# Tuning a nanobody against a MerR family regulator

The target is a bacterial transcriptional regulator of the MerR family. The site on it combines helical surfaces and neighbouring loops, with a mix of aromatic, acidic and basic side chains.

Target sequence: MIISEVSEKYGMTQDALRYYERVGLIPPVPRKPNGIRDYDDYSCGWIEFIHCMRKTGVPVEVLVEYVQLYQQGSKTKEIRKELLLAELNRLDERIANLQATRKRLASKIENYDDLEKS

Starting binder, a 123-residue nanobody (VHH): QVQLVESGGGLVQAGGSLRLSCTASGRTDDLYAMAWFRQAPGKERDRVSAIYLELDITWYHDSVKGRFTISRDNAKNTVYLQMNSLKPEDTAVYYCAASRRPRGSYEEDYDYWGQGTQVTVSS

In silico complex, binder last:
Amino acid sequence: MIISEVSEKYGMTQDALRYYERVGLIPPVPRKPNGIRDYDDYSCGWIEFIHCMRKTGVPVEVLVEYVQLYQQGSKTKEIRKELLLAELNRLDERIANLQATRKRLASKIENYDDLEKS
Amino acid sequence: QVQLVESGGGLVQAGGSLRLSCTASGRTDDLYAMAWFRQAPGKERDRVSAIYLELDITWYHDSVKGRFTISRDNAKNTVYLQMNSLKPEDTAVYYCAASRRPRGSYEEDYDYWGQGTQVTVSS
Repeated sequence: MIISEVSEKYGMTQDALRYYERVGLIPPVPRKPNGIRDYDDYSCGWIEFIHCMRKTGVPVEVLVEYVQLYQQGSKTKEIRKELLLAELNRLDERIANLQATRKRLASKIENYDDLEKS
Repeated sequence: QVQLVESGGGLVQAGGSLRLSCTASGRTDDLYAMAWFRQAPGKERDRVSAIYLELDITWYHDSVKGRFTISRDNAKNTVYLQMNSLKPEDTAVYYCAASRRPRGSYEEDYDYWGQGTQVTVSS
């Protein structure tokens, strides 16, 4: 796929896609003989994963480190797992906090209606 | 250094199902991708499905999307291709392949190949 097609498919700007490759958020993207980027299924899979992680608040530097470690091969597999586990734990904390906030808001709305009637 | 052994091929009626298995043995720790290719008589060998082992990124050729599912069992170093709603056009020799490179979109990206297993779908 060319960059414009990837941009449309994943709802990302072309500048964001170029940024992802430039800073190492994704592995290097292959080029066609004419020099334009050729996003294959491997590149697209990385884009989908990294974009999802970025949208949930995983820091750029963590994801760049993960990609760099991945490119070093199987020797870094446990370190990569530890990085992902740490981010999973942070995400679980955020989910719990959002659920508590939702519950508190729901109680306030219910009590608010009772005060209006009293 | 890596041997791939396919199984599960055979003859099946159109609309039927088969499950192909590919077991990798040898030095499998550095494999990045595994894939299924198929070659019908007089045709080029085409990639049917792939799985990239780090993120479980899966890929399917458009002709098999929604009918075929690739999966793996890390404990057994085995990759499966579940083939449902089979059509006569799916008749081919199916090959398992594996790559040591973090690439797998093209046939030349694959370093290891199985012997192939025949799948025949009768109408």

Numbering runs sequentially along each chain and follows no antibody scheme. All structures and binding outcomes here are computer predictions, not measurements. Each variant makes one mutation in the parent, meaning the best design so far.

## The CDR2 face

The first mutation under evaluation is I57T, and the resulting nanobody is predicted to bind the target more tightly than its parent. In CDR2, both isoleucine and threonine rest against target G45, while elsewhere binder S105 gains a hydrogen bond to the backbone of target Y42. Threonine keeps the branched shape in a smaller, more polar form, which may suit a surface bordered by acidic residues. T57 is carried forward.

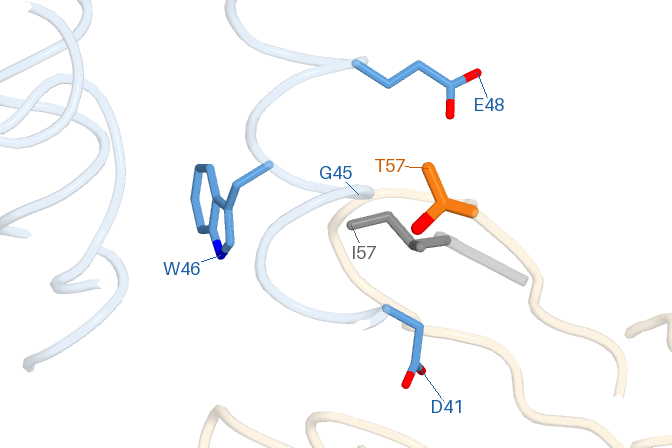
I57T, with the old side chain in gray, the new one in orange, and target D41, G45, W46 and E48 in blue. In every panel, a dashed line is a polar contact in that particular model; a bond that most other predictions lack is treated as absent in the text.

The predicted outcome of Y52I, also in CDR2, is a loss of binding. The tyrosine hydrogen bonds to target D41 and lies against both D41 and Y42, whereas isoleucine keeps only the Y42 contact. Binder Y32 and S105 lose hydrogen bonds too. Isoleucine has no hydroxyl and probably too little reach to engage the aspartate, and the parent keeps Y52.

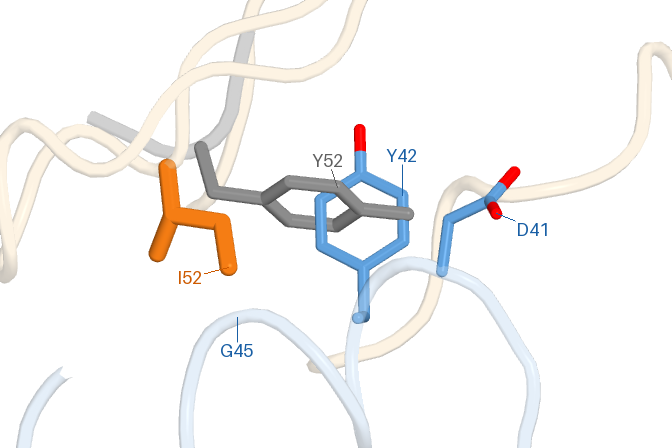
Y52I beside target D41, Y42 and G45.

## CDR3 and the acidic patch

For S105R, the computed change in binding is an increase. The serine hydrogen bonds to target D40, D41 and the backbone of Y42, yet the arginine finds no lasting partner. Binder R103 gains a hydrogen bond to target S43, and binder Y32 loses one to the backbone of target G73.

The contacts alone do not explain the gain, though extra positive charge near an acidic patch may help from a distance. Y52I gave up the same Y32 bond and the serine's bonds to both aspartates, so its loss more likely arises at position 52 itself. R105 joins T57 in the parent.

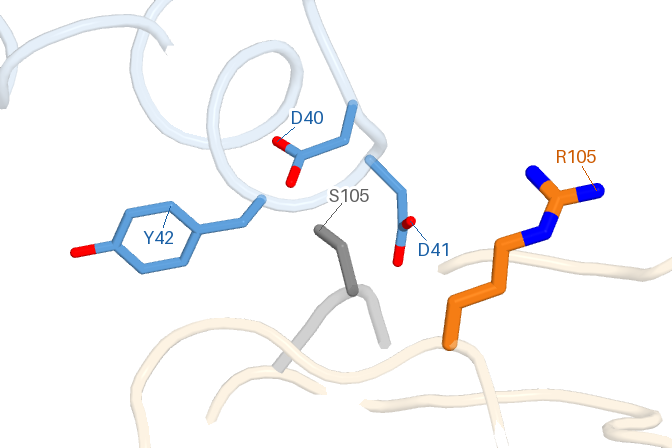
S105R near target D40, D41 and Y42.

Next under evaluation is Y106R, which is predicted to bind about as tightly as the parent. Neither residue at this CDR3 position holds a steady contact with the target. Binder L55 and T57 pick up contacts with target G45 and E48, respectively, to no clear benefit. Positive charge apparently does not help everywhere on the loop, and Y106 stays.

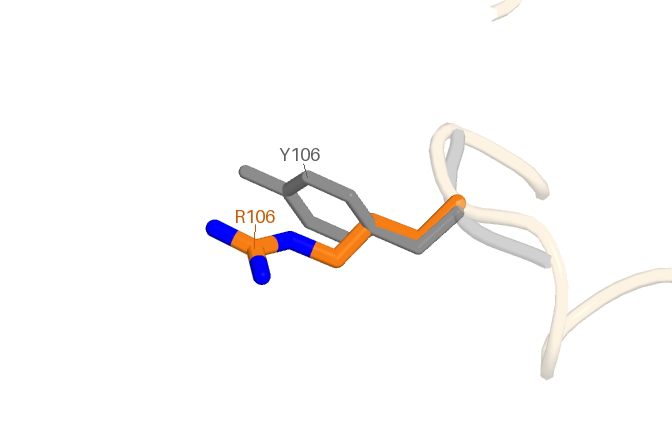
Y106R, with no target residue near enough to be drawn.

The modelled effect of R103F on target engagement is a large loss. In the parent, this CDR3 arginine forms a salt bridge with target D40, hydrogen bonds to S43 and the backbone of P28, and lies along P30 and Y42. Phenylalanine offers packing surface but can make none of those polar interactions. The variant cannot be placed reliably on the target, so its contacts are unknown, and it is dropped.

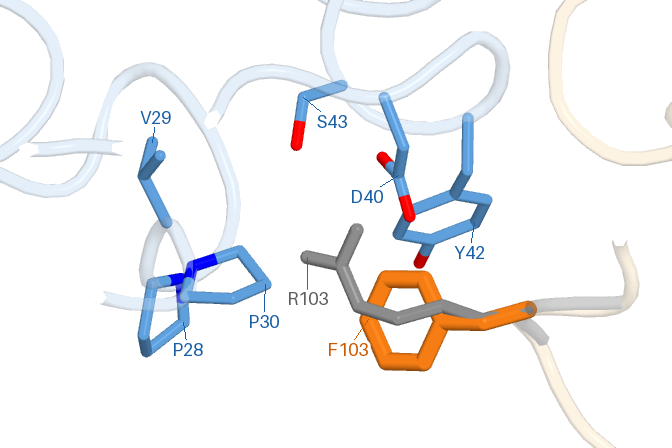
R103F laid onto the parent's pose, with target P28, V29, P30, D40, Y42 and S43.

## Salt bridges in CDR2 and CDR3

With E54F, predicted binding decreases. The CDR2 glutamate pairs with target R80, hydrogen bonds to Y66, and touches both Y66 and Y70. Phenylalanine settles against target W46 and Y70 instead. Binder L55 gains a contact with target G45, and binder R105 a salt bridge with target D38, but these do not seem to repay the glutamate's polar interactions. E54 stays.

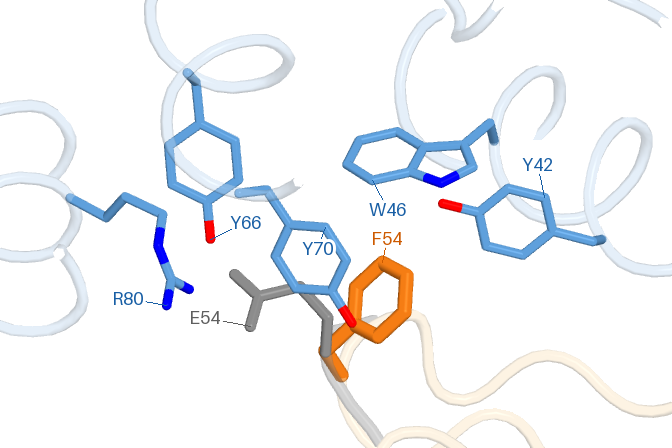
E54F among target Y42, W46, Y66, Y70 and R80.

Back in CDR3, R103Y gives a nanobody expected to bind far more loosely than the parent. No dependable bound structure emerges. Tyrosine can donate a hydrogen bond, but it is neutral, and one hydroxyl is probably a poor substitute for a group that links target D40, S43 and the P28 backbone at once. The parent keeps its arginine.

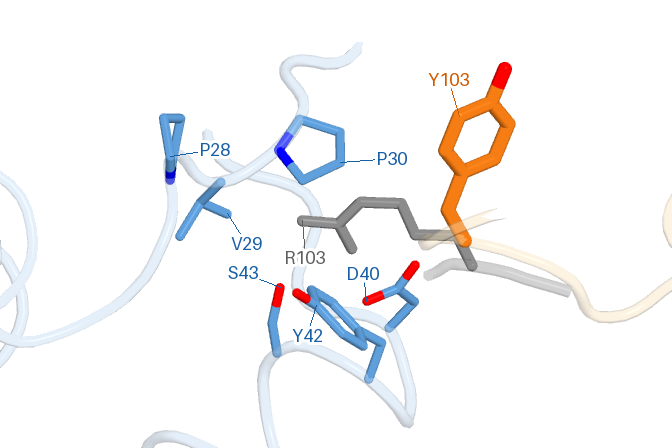
R103Y superimposed on the parent's pose, near target P28, P30, D40, Y42 and S43.

The predicted result of E54Y in CDR2 is a large loss of engagement. Tyrosine removes the negative charge that faces target R80 and adds bulk beside target Y66 and Y70. The variant's position on the target is uncertain, so no contacts explain why it fares worse than phenylalanine. It is set aside.

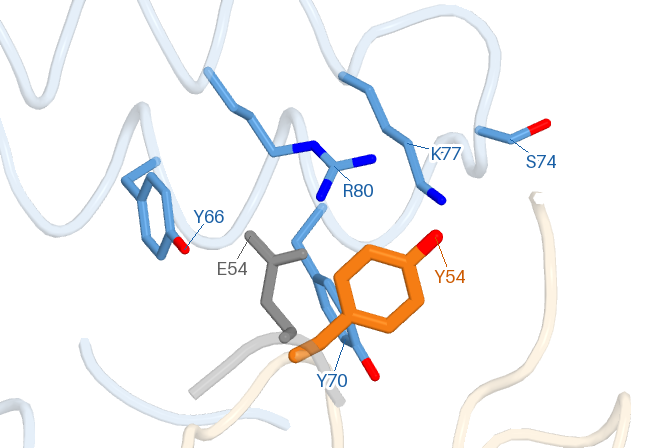
E54Y laid onto the parent's pose, with target Y66, Y70, S74, K77 and R80.

## Around the target's tyrosines

For P102L in CDR3, computed binding is essentially unchanged. Proline touches target Y42, and leucine keeps that contact while extending to Y70 and Q71. Binder Y32 also gains hydrogen bonds to the backbone of target Y70 and G73. More contacts need not make a better design; here, losing proline's rigidity may offset them. P102 remains.

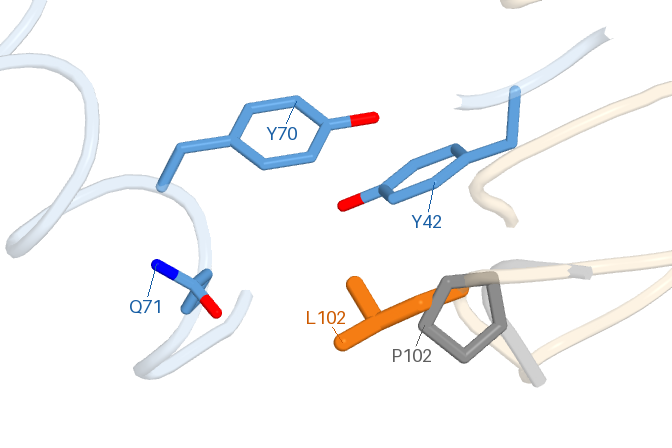
P102L beside target Y42, Y70 and Q71.

When Y52H is evaluated in CDR2, the nanobody is predicted to bind more loosely than the parent. Histidine still meets target Y42 and now touches and hydrogen bonds to target Y70, while binder T57 reaches target E48. Like isoleucine, however, it lets go of target D41, which suggests that this particular partner matters. The mutation is not kept.

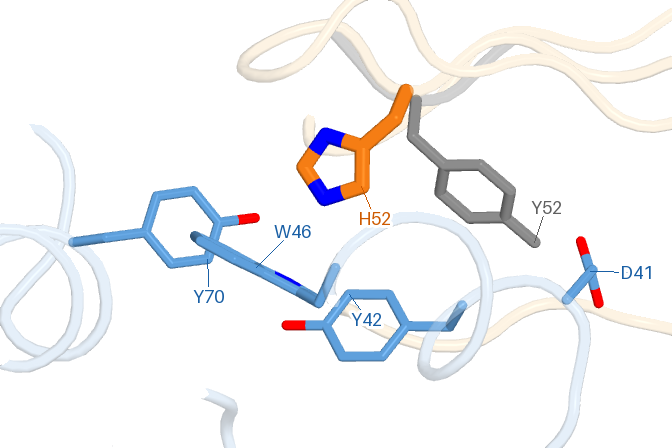
Y52H with target D41, Y42, W46 and Y70.

The modelled consequence of E54I is a large loss of binding, and the variant has no convincing placement on the target. Isoleucine can supply neither the salt bridge to target R80 nor the hydrogen bond to target Y66. Despite its aromatic surroundings, this CDR2 position appears to need its carboxylate more than extra hydrophobic surface. E54 is retained.

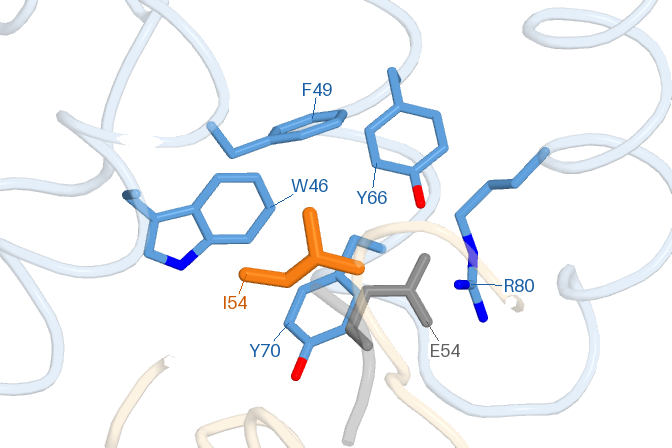
E54I with target W46, F49, Y66, Y70 and R80.

With Y52T, predicted binding falls steeply. Where tyrosine spans target D41 and Y42, threonine maintains no contact with the target, probably because it is too short. Isoleucine and histidine at least hold on to Y42, which may be why they cost less. The parent is unchanged.

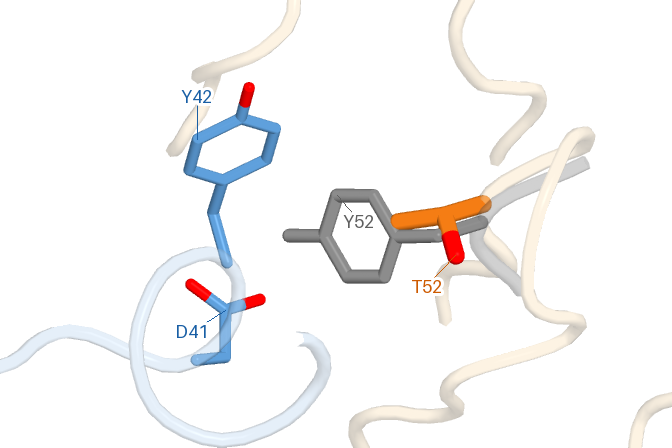
Y52T opposite target D41 and Y42.

## CDR3 at the target's proline loop

The mutation evaluated next is R103M, and its predicted binding is far weaker than the parent's. No reliable complex is found. Methionine is long and flexible and could in principle lie along target P30 and Y42, but it lacks arginine's charge and hydrogen bond donors. Together with the aromatic replacements, this points to the guanidinium group as the important part. R103 stays.

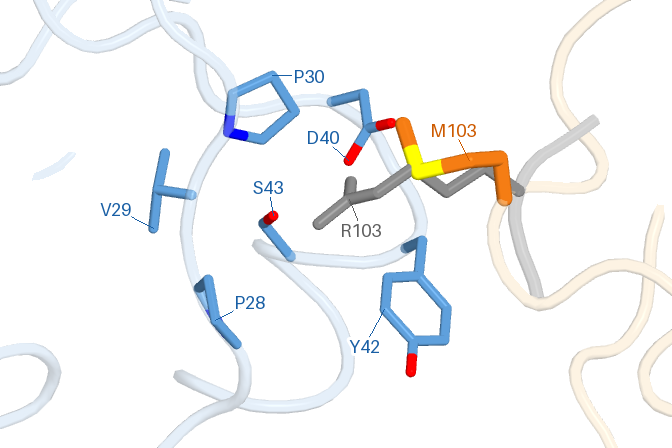
R103M laid onto the parent's pose, beside target P28, P30, D40, Y42 and S43.

## CDR2 at the hydrophobic patch

The predicted outcome of L55Y for target engagement is a large loss. Leucine nestles against the rings of target W46 and F49, while the tyrosine variant cannot be positioned with confidence. A longer, rigid side chain with a polar tip may not fit this nonpolar spot. The mutation is discarded.

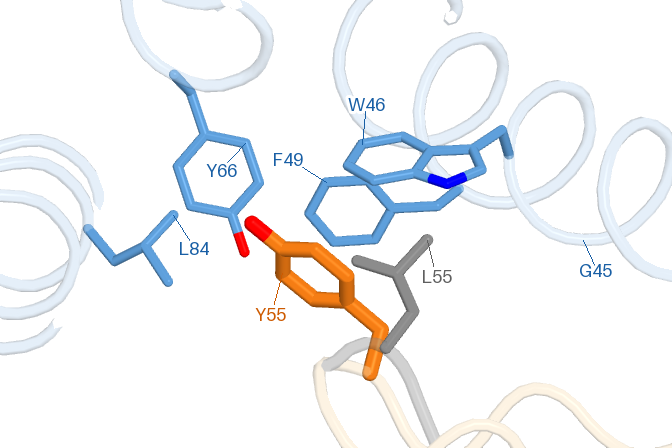
L55Y superimposed on the parent's pose, with target G45, W46, F49, Y66 and L84.

For L55I, the computed change in binding is an increase. Isoleucine preserves the contacts with target W46 and F49 and adds one with G45. It is the same size as leucine but branches closer to the backbone, which may let it fill the space over the glycine. I55 is carried forward.

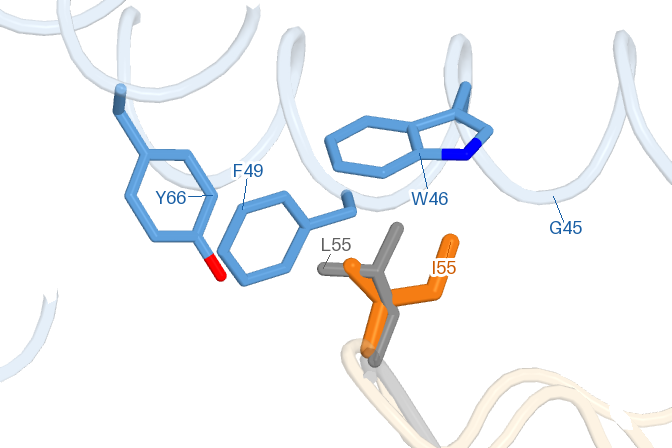
L55I against target G45, W46, F49 and Y66.

## The whole interface

The best design combines L55I, I57T and S105R. It is predicted to bind far better than the starting nanobody, and its interface is modelled with confidence.

Final sequence: QVQLVESGGGLVQAGGSLRLSCTASGRTDDLYAMAWFRQAPGKERDRVSAIYLEIDTTWYHDSVKGRFTISRDNAKNTVYLQMNSLKPEDTAVYYCAASRRPRGRYEEDYDYWGQGTQVTVSS

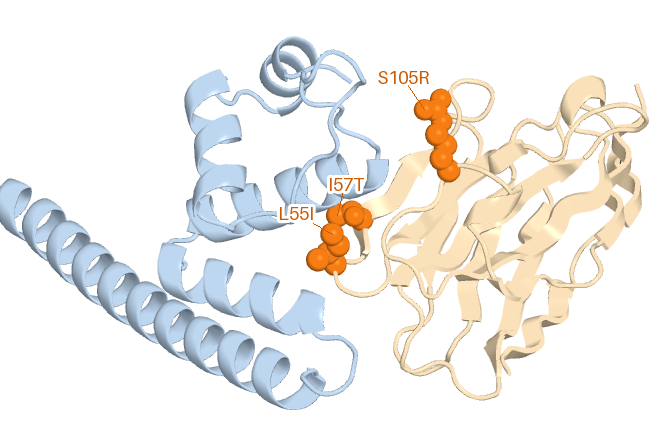
The final complex, with the target in pale blue, the binder in pale orange, and side chains that differ from the start as orange spheres.

The predictions favor a binder built around three polar anchors. Arginine at 103 ties together target D40, S43 and the P28 backbone. Glutamate at 54 engages target R80 and Y66, and tyrosine at 52 bonds to target D41 while resting on Y42. Binder D29, D30, Y32, R47 and W59 also contact the target, but no variant tests their importance.

Around those anchors, the predictions prefer a compact, branched hydrophobe at 55, with isoleucine ahead of leucine, along with a small threonine at 57 and an arginine at 105 near the acidic patch. They are indifferent to leucine at 102 and arginine at 106. They disfavor a bulky tyrosine at 55, smaller residues at 52, and aromatic or hydrophobic replacements for either charged anchor, even when new contacts appear in exchange.